Side-chain changes in a minibinder against a halobacterial protein

The target is a pyridoxamine 5'-phosphate oxidase family protein from Halobacteria.

Target sequence: MTQHEPVDLTAEERADRLGTGGVGVLSLDTGTHEPPHAVPVSYGFDPVEEVFYFRLAVGGGSTKGDVNHREAAFVVHEENGDDWWSVVAHGELVRTDEESVSTASLEGLDRVRIPFVDAFEAPPEEISFAFVRLEPHELTGRRSD

Starting binder sequence: SEKMLKHLKFKLIAIKQQTTNSKVREKLQELIKSGDTPDQIIEKAKEILKDHPFFLNMFLKNL

In silico complex, binder last:
């Protein structure tokens, strides 16, 4: 059995693997000597703009503090036997503000499907959520050959 | 009026992305895409959400 070298994904291949939504790991810089915060989260992906969307519970369902304007890394990966792929995004998190939502963000949020795989202490219809957008300044993907 | 339309659509989309009720989700999707005026959107949204007080309050807030 030969060694396989990873293959870079095209934008179309990234979009195909990411779909309109799934689960990944969001990593936030603490800005100190502490380890980065890494949180499994559900995401939505808009292939038109190549942007990620997150649905976060207000009042502390995820990592600490206000995530608005924070730099982050977001990783999605999947393995199935010898087949694997990964996508890594780096970019700034921006809360989608009801009072100033851009047309692009509105349309992107409408296009995505953020799954309900996160555990909540209350029914989702009773939780206040905020939507957070990550427009990557770097977006790369790799797969097994 | 364009600002009001974006405001209303954001509310509908936020509720759509939060509800687990497939019938409510489908009706909200139709309303988001309908091309209705702001007044029509408000009236139809109230009907769709009449039995969902949390979402109804969420929709009506700051209108």
């Amino acid at each position: 059995m030969t060694q396989h070298e990873p293959v870079d994904l095209t934008a179309e291949e990234r979009a195909d693997r990411l779909g309109t939504g799934g689960v990944g790991v969001l990593s936030l810089d603490t800005g100190t000597h502490e380890p980065p915060h890494a949180v499994p989260v559900s995401y939505g992906f808009d292939p038109v703009e190549e942007v990620f969307y997150f649905r976060l519970a207000v009042g502390g369902g995820s990592t600490k503090g206000d995530v608005n304007h924070r730099e982050a890394a977001f990783v999605v990966h999947e393995e199935n036997g010898d087949d694997w792929w990964s996508v890594v995004a780096h970019g700034e998190l921006v809360r989608t503000d009801e009072e100033s939502v851009s047309t692009a963000s509105l349309e992107g949020l409408d296009r995505v499907r953020i799954p309900f795989v996160d555990a909540f202490e209350a029914p989702p219809e009773e939780i206040s959520f905020a939507f957070v957008r990550l427009e990557p300044h770097e977006l790369t993907g790799r797969r097994s050959d | 009026s364009e600002k009001m339309l974006k405001h209303l659509k954001f509310k509908l989309i936020a509720i759509k992305q939060q509800t687990t009720n497939s019938k409510v989700r489908e009706k909200l999707q139709e309303l988001i895409k309908s091309g209705d005026t702001p007044d029509q959107i408000i009236e139809k949204a109230k009907e769709i959400l009449k039995d969902h007080p949390f979402f109804l309050n969420m929709f009506l807030k700051n209108l």

All structures and binding outcomes here are computed predictions, not experimental observations.

Step 1 puts leucine in place of Lys16 and valine in place of Phe54 in the binder. In the modelled complex, this variant binds less favorably than the template, meaning the best design so far, here the starting sequence. Lys16 forms a salt bridge and a hydrogen bond with target Asp110, while Phe54 rests on the target loop from Glu125 to Ile127. The variant cannot be placed reliably, but the lost charge and lost ring are both plausible costs.

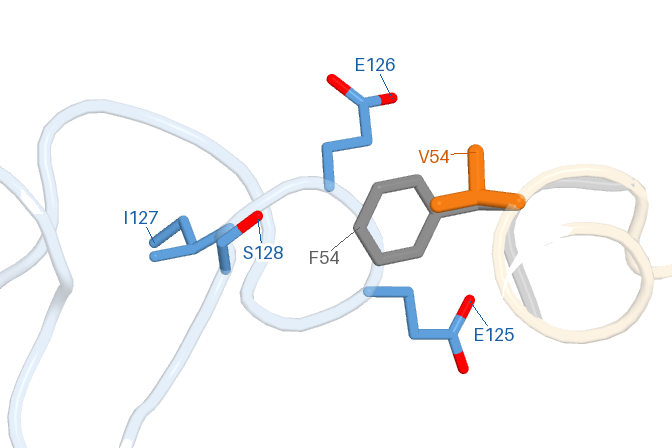
Valine in place of binder Phe54, overlaid on the template pose near target Glu125, Glu126 and Ile127, with the old side chain gray, the new one orange and target residues blue. Throughout, dashed lines are the polar contacts of just the one model drawn; a bond that most other predictions lack is treated as absent in the text.

Step 2 tries methionine in place of Gln18 and isoleucine in place of Phe55. Compared with the template, it ranks lower for predicted binding. Gln18 hydrogen bonds to the target backbone at Pro124 and Ile127, and Phe55 leans on target Glu125. The new contacts are uncertain, though methionine has no amide to reproduce those bonds.

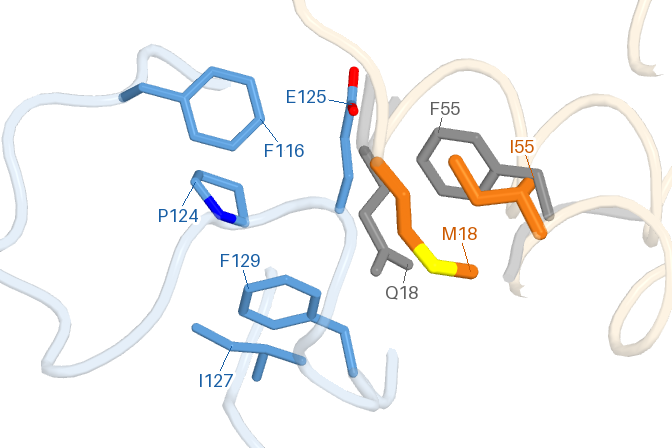
Binder Met18 and Ile55, replacing glutamine and phenylalanine, overlaid near target Pro124, Glu125 and Ile127.

With valine in place of Ile13 and arginine in place of Gln18, the step 3 binder is predicted to be severely impaired relative to the template. Ile13, on the binder's first helix, sits against Leu106, Leu109 and Asp110 of a target helix. No dependable pose emerges, but valine may underfill that patch, and arginine may be too long for glutamine's site.

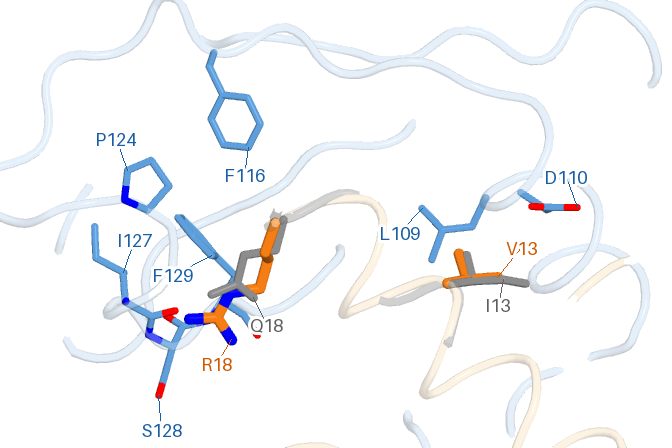
Binder Val13 and Arg18, replacing isoleucine and glutamine, overlaid near target Leu109, Asp110 and Phe129.

For step 4, put methionine in place of Ile13 and tryptophan in place of Gln18, and the binder ends up much weaker in the prediction. Methionine keeps position 13 hydrophobic but alters its shape, while tryptophan puts a bulky ring where a slim amide lies against target Phe129. Poor fit is a reasonable guess, although the geometry is unresolved.

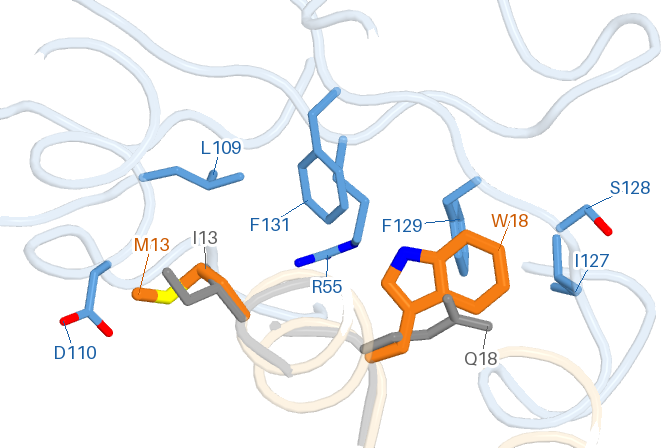
Binder Met13 and Trp18, replacing isoleucine and glutamine, overlaid near target Leu109, Phe129 and Phe131.

The step 5 binder, bearing arginine in place of Lys11 and tyrosine in place of Gln17, is expected to engage the target far less tightly than the template. Lys11 has no steady partner, whereas Gln17 hydrogen bonds to the target backbone at Leu109 and Val112 and touches target Phe131. That makes tyrosine the likelier culprit, though the changes are not separated.

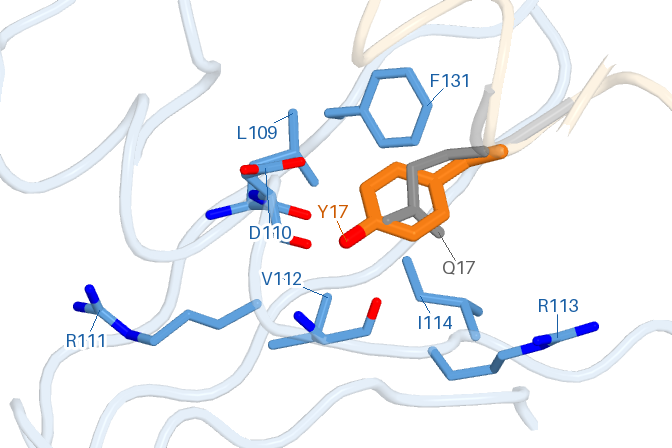
Tyrosine in place of binder Gln17, overlaid near target Leu109, Val112 and Phe131.

In step 6, the computed effect of lysine in place of Ile13 and histidine in place of Gln29 is a large reduction in binding. Gln29, on the second helix, only grazes target Asp110. The new arrangement is unclear, but lysine would bring a charge to the target leucines that Ile13 covers, probably a poor trade.

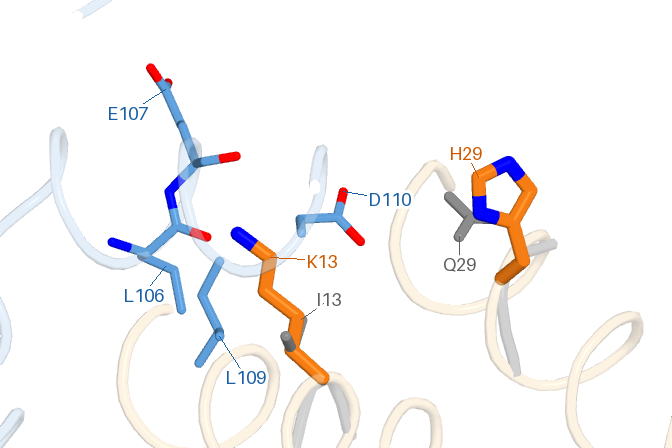
Binder Lys13 and His29, replacing isoleucine and glutamine, overlaid near target Leu106, Leu109 and Asp110.

Step 7 uses glutamate in place of Lys6 and histidine in place of Phe10. As modelled, it binds far less favorably than the template. Lys6 donates a hydrogen bond to the backbone of target Val101, and Phe10 nestles among target Thr96, Glu98, Val101, Leu106 and Leu109. Glutamate cannot donate that bond, and histidine is smaller and more polar than phenylalanine, so both may contribute.

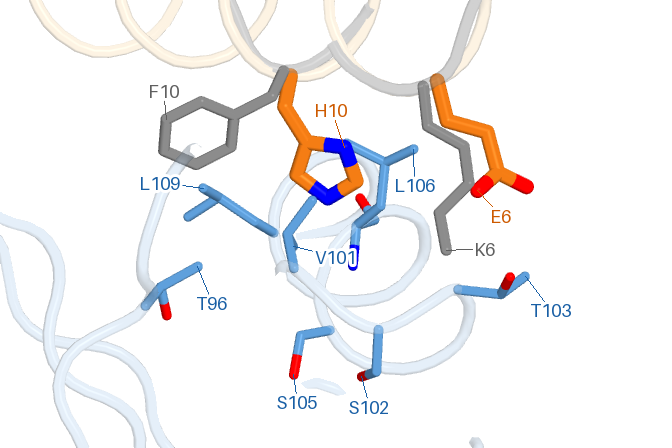
Binder Glu6 and His10, replacing lysine and phenylalanine, overlaid near target Thr96, Val101 and Leu106.

Step 8, with leucine in place of Gln18 and methionine in place of Phe55, ranks far below the template for predicted binding. Leucine cannot make glutamine's bonds to the target backbone, and methionine removes the ring beside target Glu125. Without a trustworthy pose, the contacts do not explain why this fares worse than the similar pair in step 2.

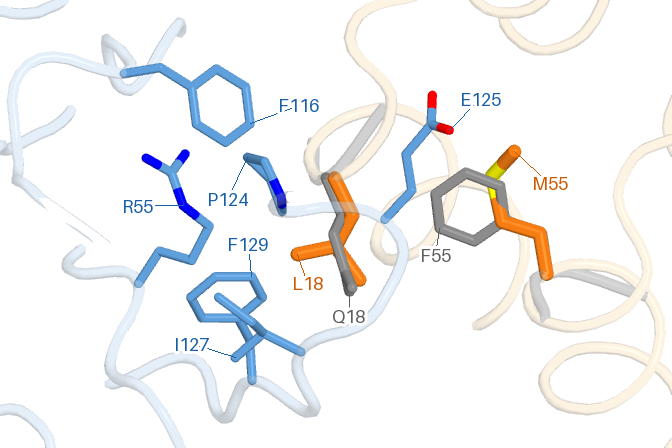
Binder Leu18 and Met55, replacing glutamine and phenylalanine, overlaid near target Pro124, Glu125 and Phe129.

Carrying valine in place of Gln17 and phenylalanine in place of Gln18, the step 9 binder is impaired in computed binding. Both amides that grip the target backbone give way to nonpolar groups, which probably accounts for the loss. Why it is milder than in several other steps involving these positions is unexplained.

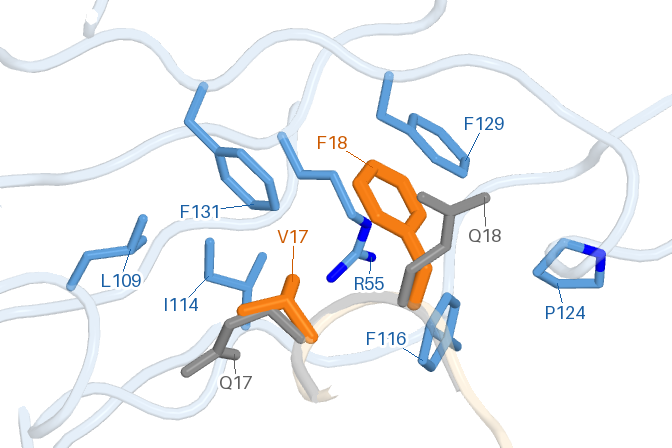
Binder Val17 and Phe18, replacing the glutamines, overlaid near target Leu109, Pro124 and Phe129.

For step 10, put lysine in place of His7 and arginine in place of Thr20, and the result is a much stronger predicted binder. Lys7 keeps histidine's contact with target Glu98 and adds a salt bridge to Glu99 in the same acidic loop. Arg20, in the loop after the first helix, retains threonine's contact with target Phe116 and also reaches Pro124. Elsewhere, binder Lys9 meets target Leu106, and binder Gln17 gains a hydrogen bond to the backbone of target Ile114. Charge matching and longer reach may both help, and both changes carry forward as the new template.

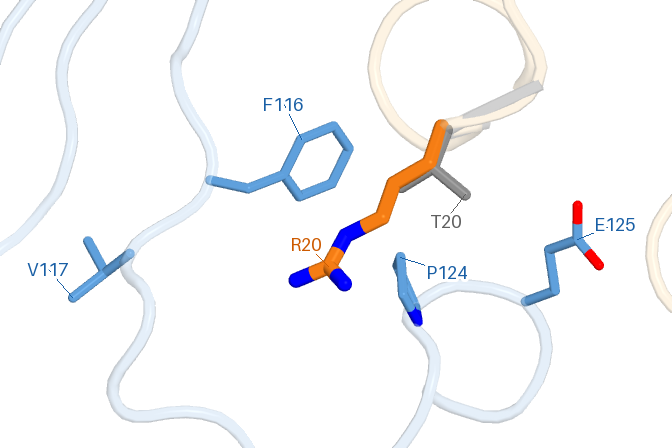
Arginine in place of binder Thr20, beside target Phe116, Val117, Pro124 and Glu125.

The step 11 binder, bearing glycine in place of Lys6 and threonine in place of Lys11, is predicted to hold the target far less tightly than this template. Here Lys6 hydrogen bonds to target Val101 and Thr103, and Lys11 pairs with target Glu98. Both replacements give up charge and reach, and both are poorer helix formers, so the helix itself may also suffer.

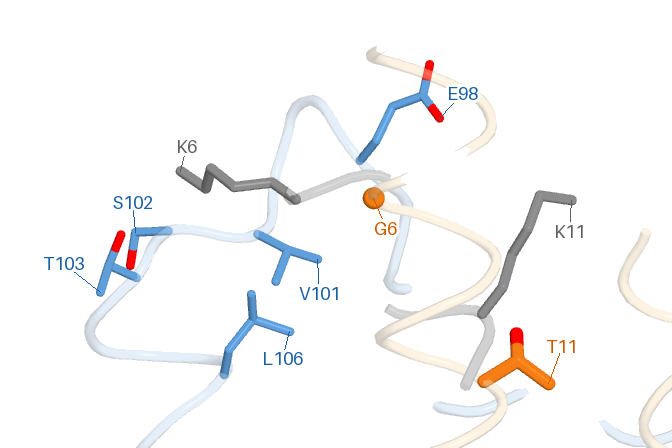
Binder Gly6 and Thr11, replacing the lysines, near target Glu98, Val101 and Thr103.

In step 12, the modelled effect of lysine in place of Ile13 and histidine in place of Gln18 is a steep drop in binding. As in step 6, lysine probably suits target Leu106 and Leu109 poorly. Histidine can hydrogen bond, but its ring may not reach the backbone groups that Gln18 uses. Neither new side chain can be located with confidence.

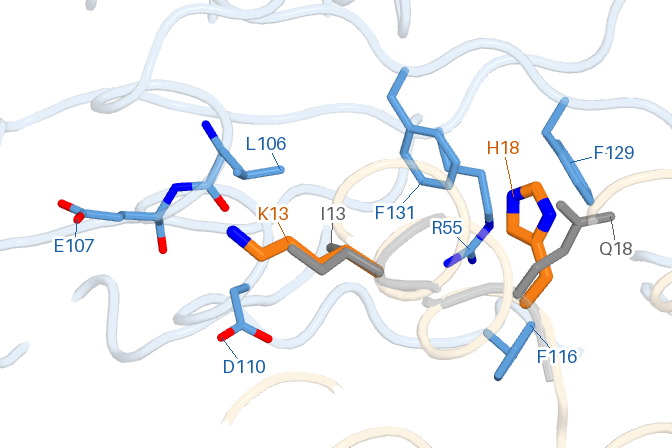
Binder Lys13 and His18, replacing isoleucine and glutamine, overlaid near target Leu106, Asp110 and Phe129.

Step 13 has aspartate in place of Phe10 and lysine in place of Ile32. In the computed complex, it binds far less favorably than the template. Ile32 only brushes target Asp110, so suspicion falls mainly on position 10, where a short acid would abandon the hydrophobic packing and sit near target Asp97 and Glu98.

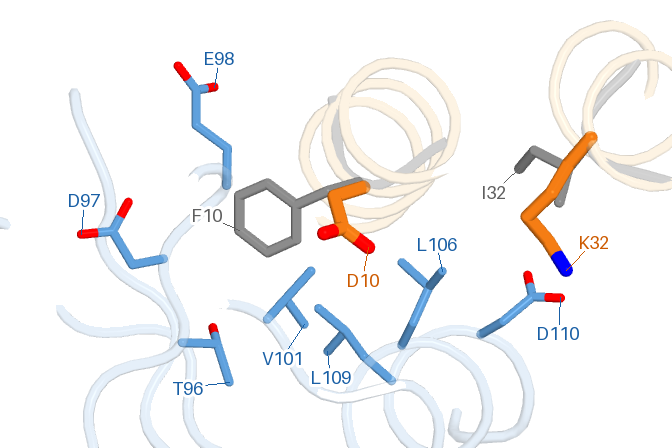
Binder Asp10 and Lys32, replacing phenylalanine and isoleucine, overlaid near target Glu98, Leu106 and Asp110.

Step 14, with asparagine in place of Lys6 and arginine in place of Gln17, ranks much lower than the template for predicted binding. Asparagine may be too short to reach target Val101 and Thr103 as lysine does. Gln17 bonds to the target backbone at Leu109, Val112 and Ile114, an arrangement the larger arginine seems unlikely to match.

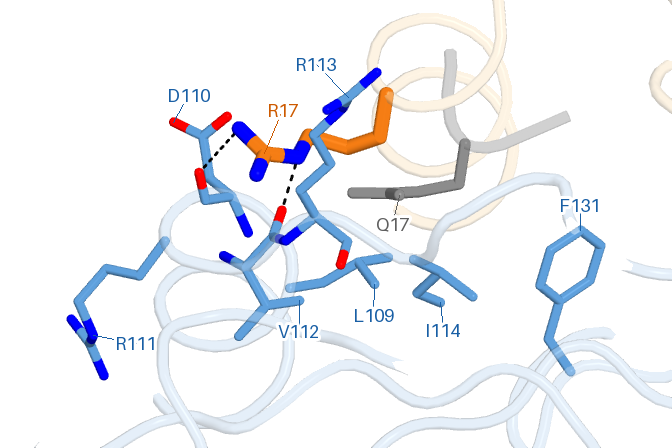
Arginine in place of binder Gln17, near target Leu109, Val112, Arg113 and Ile114.

Carrying arginine in place of Gln17 and methionine in place of Gln18, the step 15 binder is greatly impaired in modelled binding. Its placement is uncertain, but both amides that bond to the target backbone are gone. Arginine's own hydrogen bond donors apparently do not compensate, which suggests that geometry matters as well as polarity.

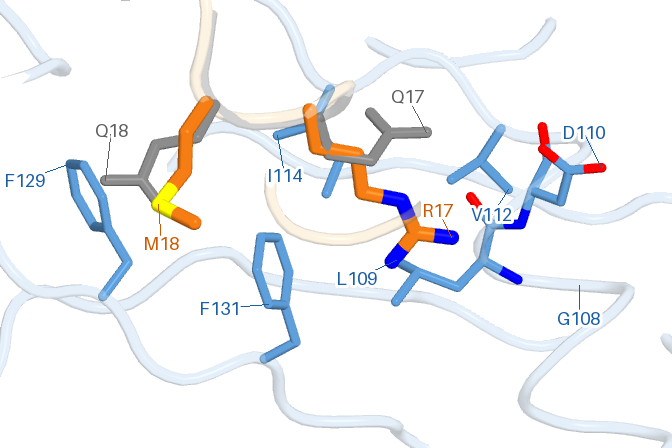
Binder Arg17 and Met18, replacing the glutamines, overlaid near target Val112, Ile114 and Phe129.

For step 16, put arginine in place of Lys11 and aspartate in place of Lys33, and the binder comes out stronger in the prediction. Arg11 keeps the salt bridge to target Glu98. Lys33 hardly meets target Asp110, and Asp33 sets a like charge near it, normally a drawback. Meanwhile, binder Gln29 gains a hydrogen bond to that same Asp110, and binder Lys6 packs against target Val101 while losing its bond to Thr103. Binder Lys9 and Phe10 ease away from target Leu106 and Val101, respectively. These mixed shifts do not clearly explain the gain, and neither change is tested alone. Both join the template.

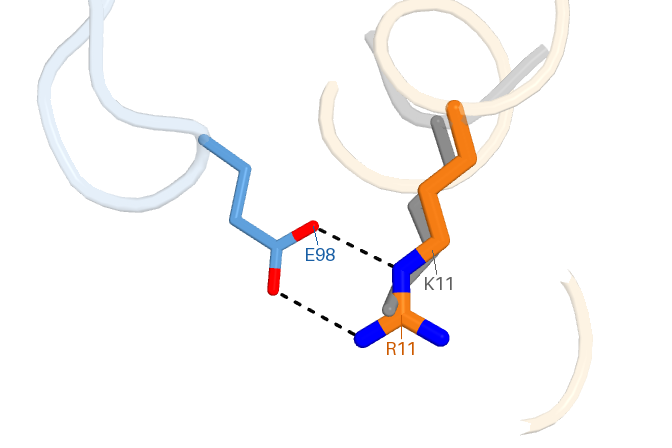
Arginine in place of binder Lys11, beside target Glu98.

The step 17 binder, bearing tyrosine in place of Gln17 and valine in place of Gln18, is expected to engage far less tightly than the updated template. In that template, Gln17 retains its bonds to the target backbone, while Gln18 simply rests on target Phe129. Tyrosine may crowd the first site, and the short, branched valine may fit the second poorly.

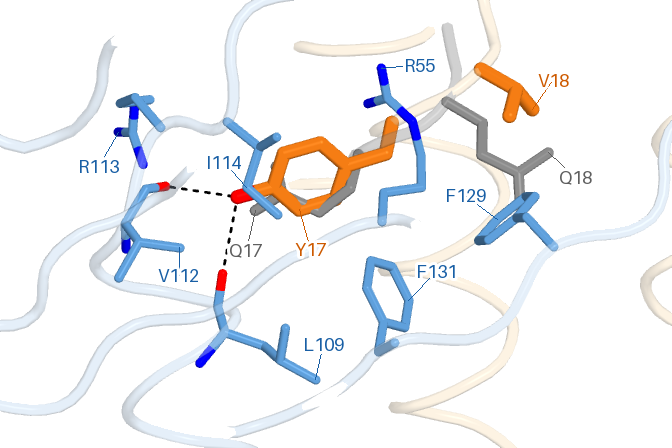
Binder Tyr17 and Val18, replacing the glutamines, near target Val112, Phe129 and Phe131.

In step 18, the predicted effect of tyrosine in place of Lys9 and methionine in place of Phe10 is a large loss of binding. Lys9 only skims target Leu106, whereas Phe10 lies against target Thr96, Glu98 and Leu106. Hydrophobicity without the flat ring may be insufficient, though with the pose in doubt, tyrosine could also be responsible.

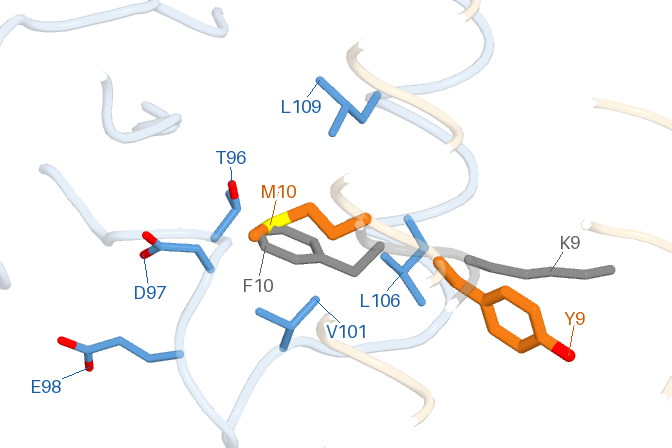
Binder Tyr9 and Met10, replacing lysine and phenylalanine, near target Thr96, Glu98 and Leu106.

Step 19 brings arginine in place of Lys16 and valine in place of Ile32. As modelled, it binds far less favorably than the template. Lys16 engages both the side chain and backbone of target Asp110, which Ile32 scarcely reaches. Arginine keeps the charge but perhaps not that geometry, although the old contacts alone do not explain so large a loss from conservative changes.

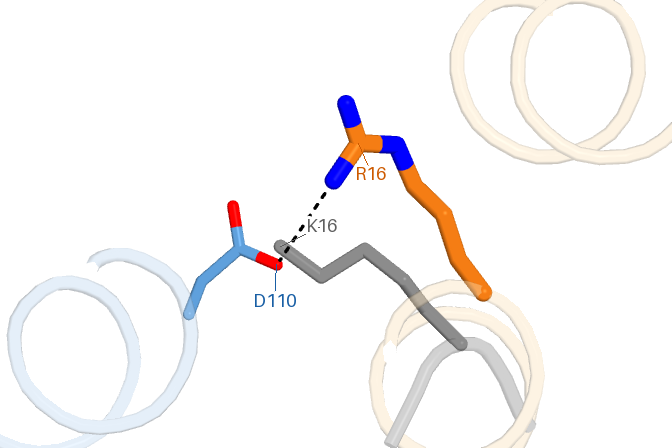
Arginine in place of binder Lys16, beside target Asp110.

The best design overall is the step 16 variant, with lysine in place of His7, arginine in place of Lys11, arginine in place of Thr20 and aspartate in place of Lys33. It ranks far above the start for predicted binding, and its interface is modelled with confidence.

Its sequence: SEKMLKKLKFRLIAIKQQTRNSKVREKLQELIDSGDTPDQIIEKAKEILKDHPFFLNMFLKNL

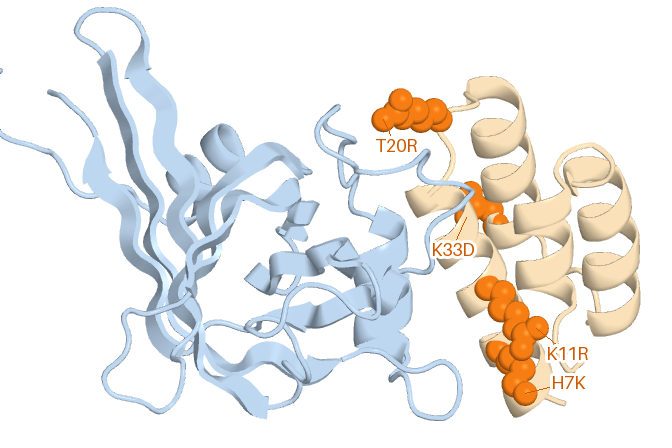
The whole final complex, with the target pale blue, the binder pale orange and the side chains that differ from the start as orange spheres.

So what does this target want? Since the changes come in pairs, preferences at single positions are inferences. The predictions favor a first helix that presents an aromatic Phe10 and a branched, hydrophobic Ile13 to the patch around target Leu106, with the small Ala14 against target Phe131. They also favor glutamine at binder positions 17 and 18, the former bonding to the target backbone at Leu109, Val112 and Ile114, the latter lying on target Phe129.

Around that core, the favored binder side chains are long and positive: Lys6 at the backbone of target Val101, Lys7 and Arg11 at target Glu99 and Glu98, Lys16 at target Asp110, and Arg20 across target Phe116 and Pro124. The rings of Phe54 and Phe55, on the binder's fourth helix, cover the target loop around Glu125. Binder Asp33 is part of the best design, but nothing shows that an acid is needed there.

The predictions argue against putting charge at binder positions 10 or 13, trimming the phenylalanines, or replacing Lys6, Lys16, Gln17 or Gln18. Even variants with similar side chains at positions 13 and 16 rank far lower, so keeping the chemical class is no guarantee of keeping the fit.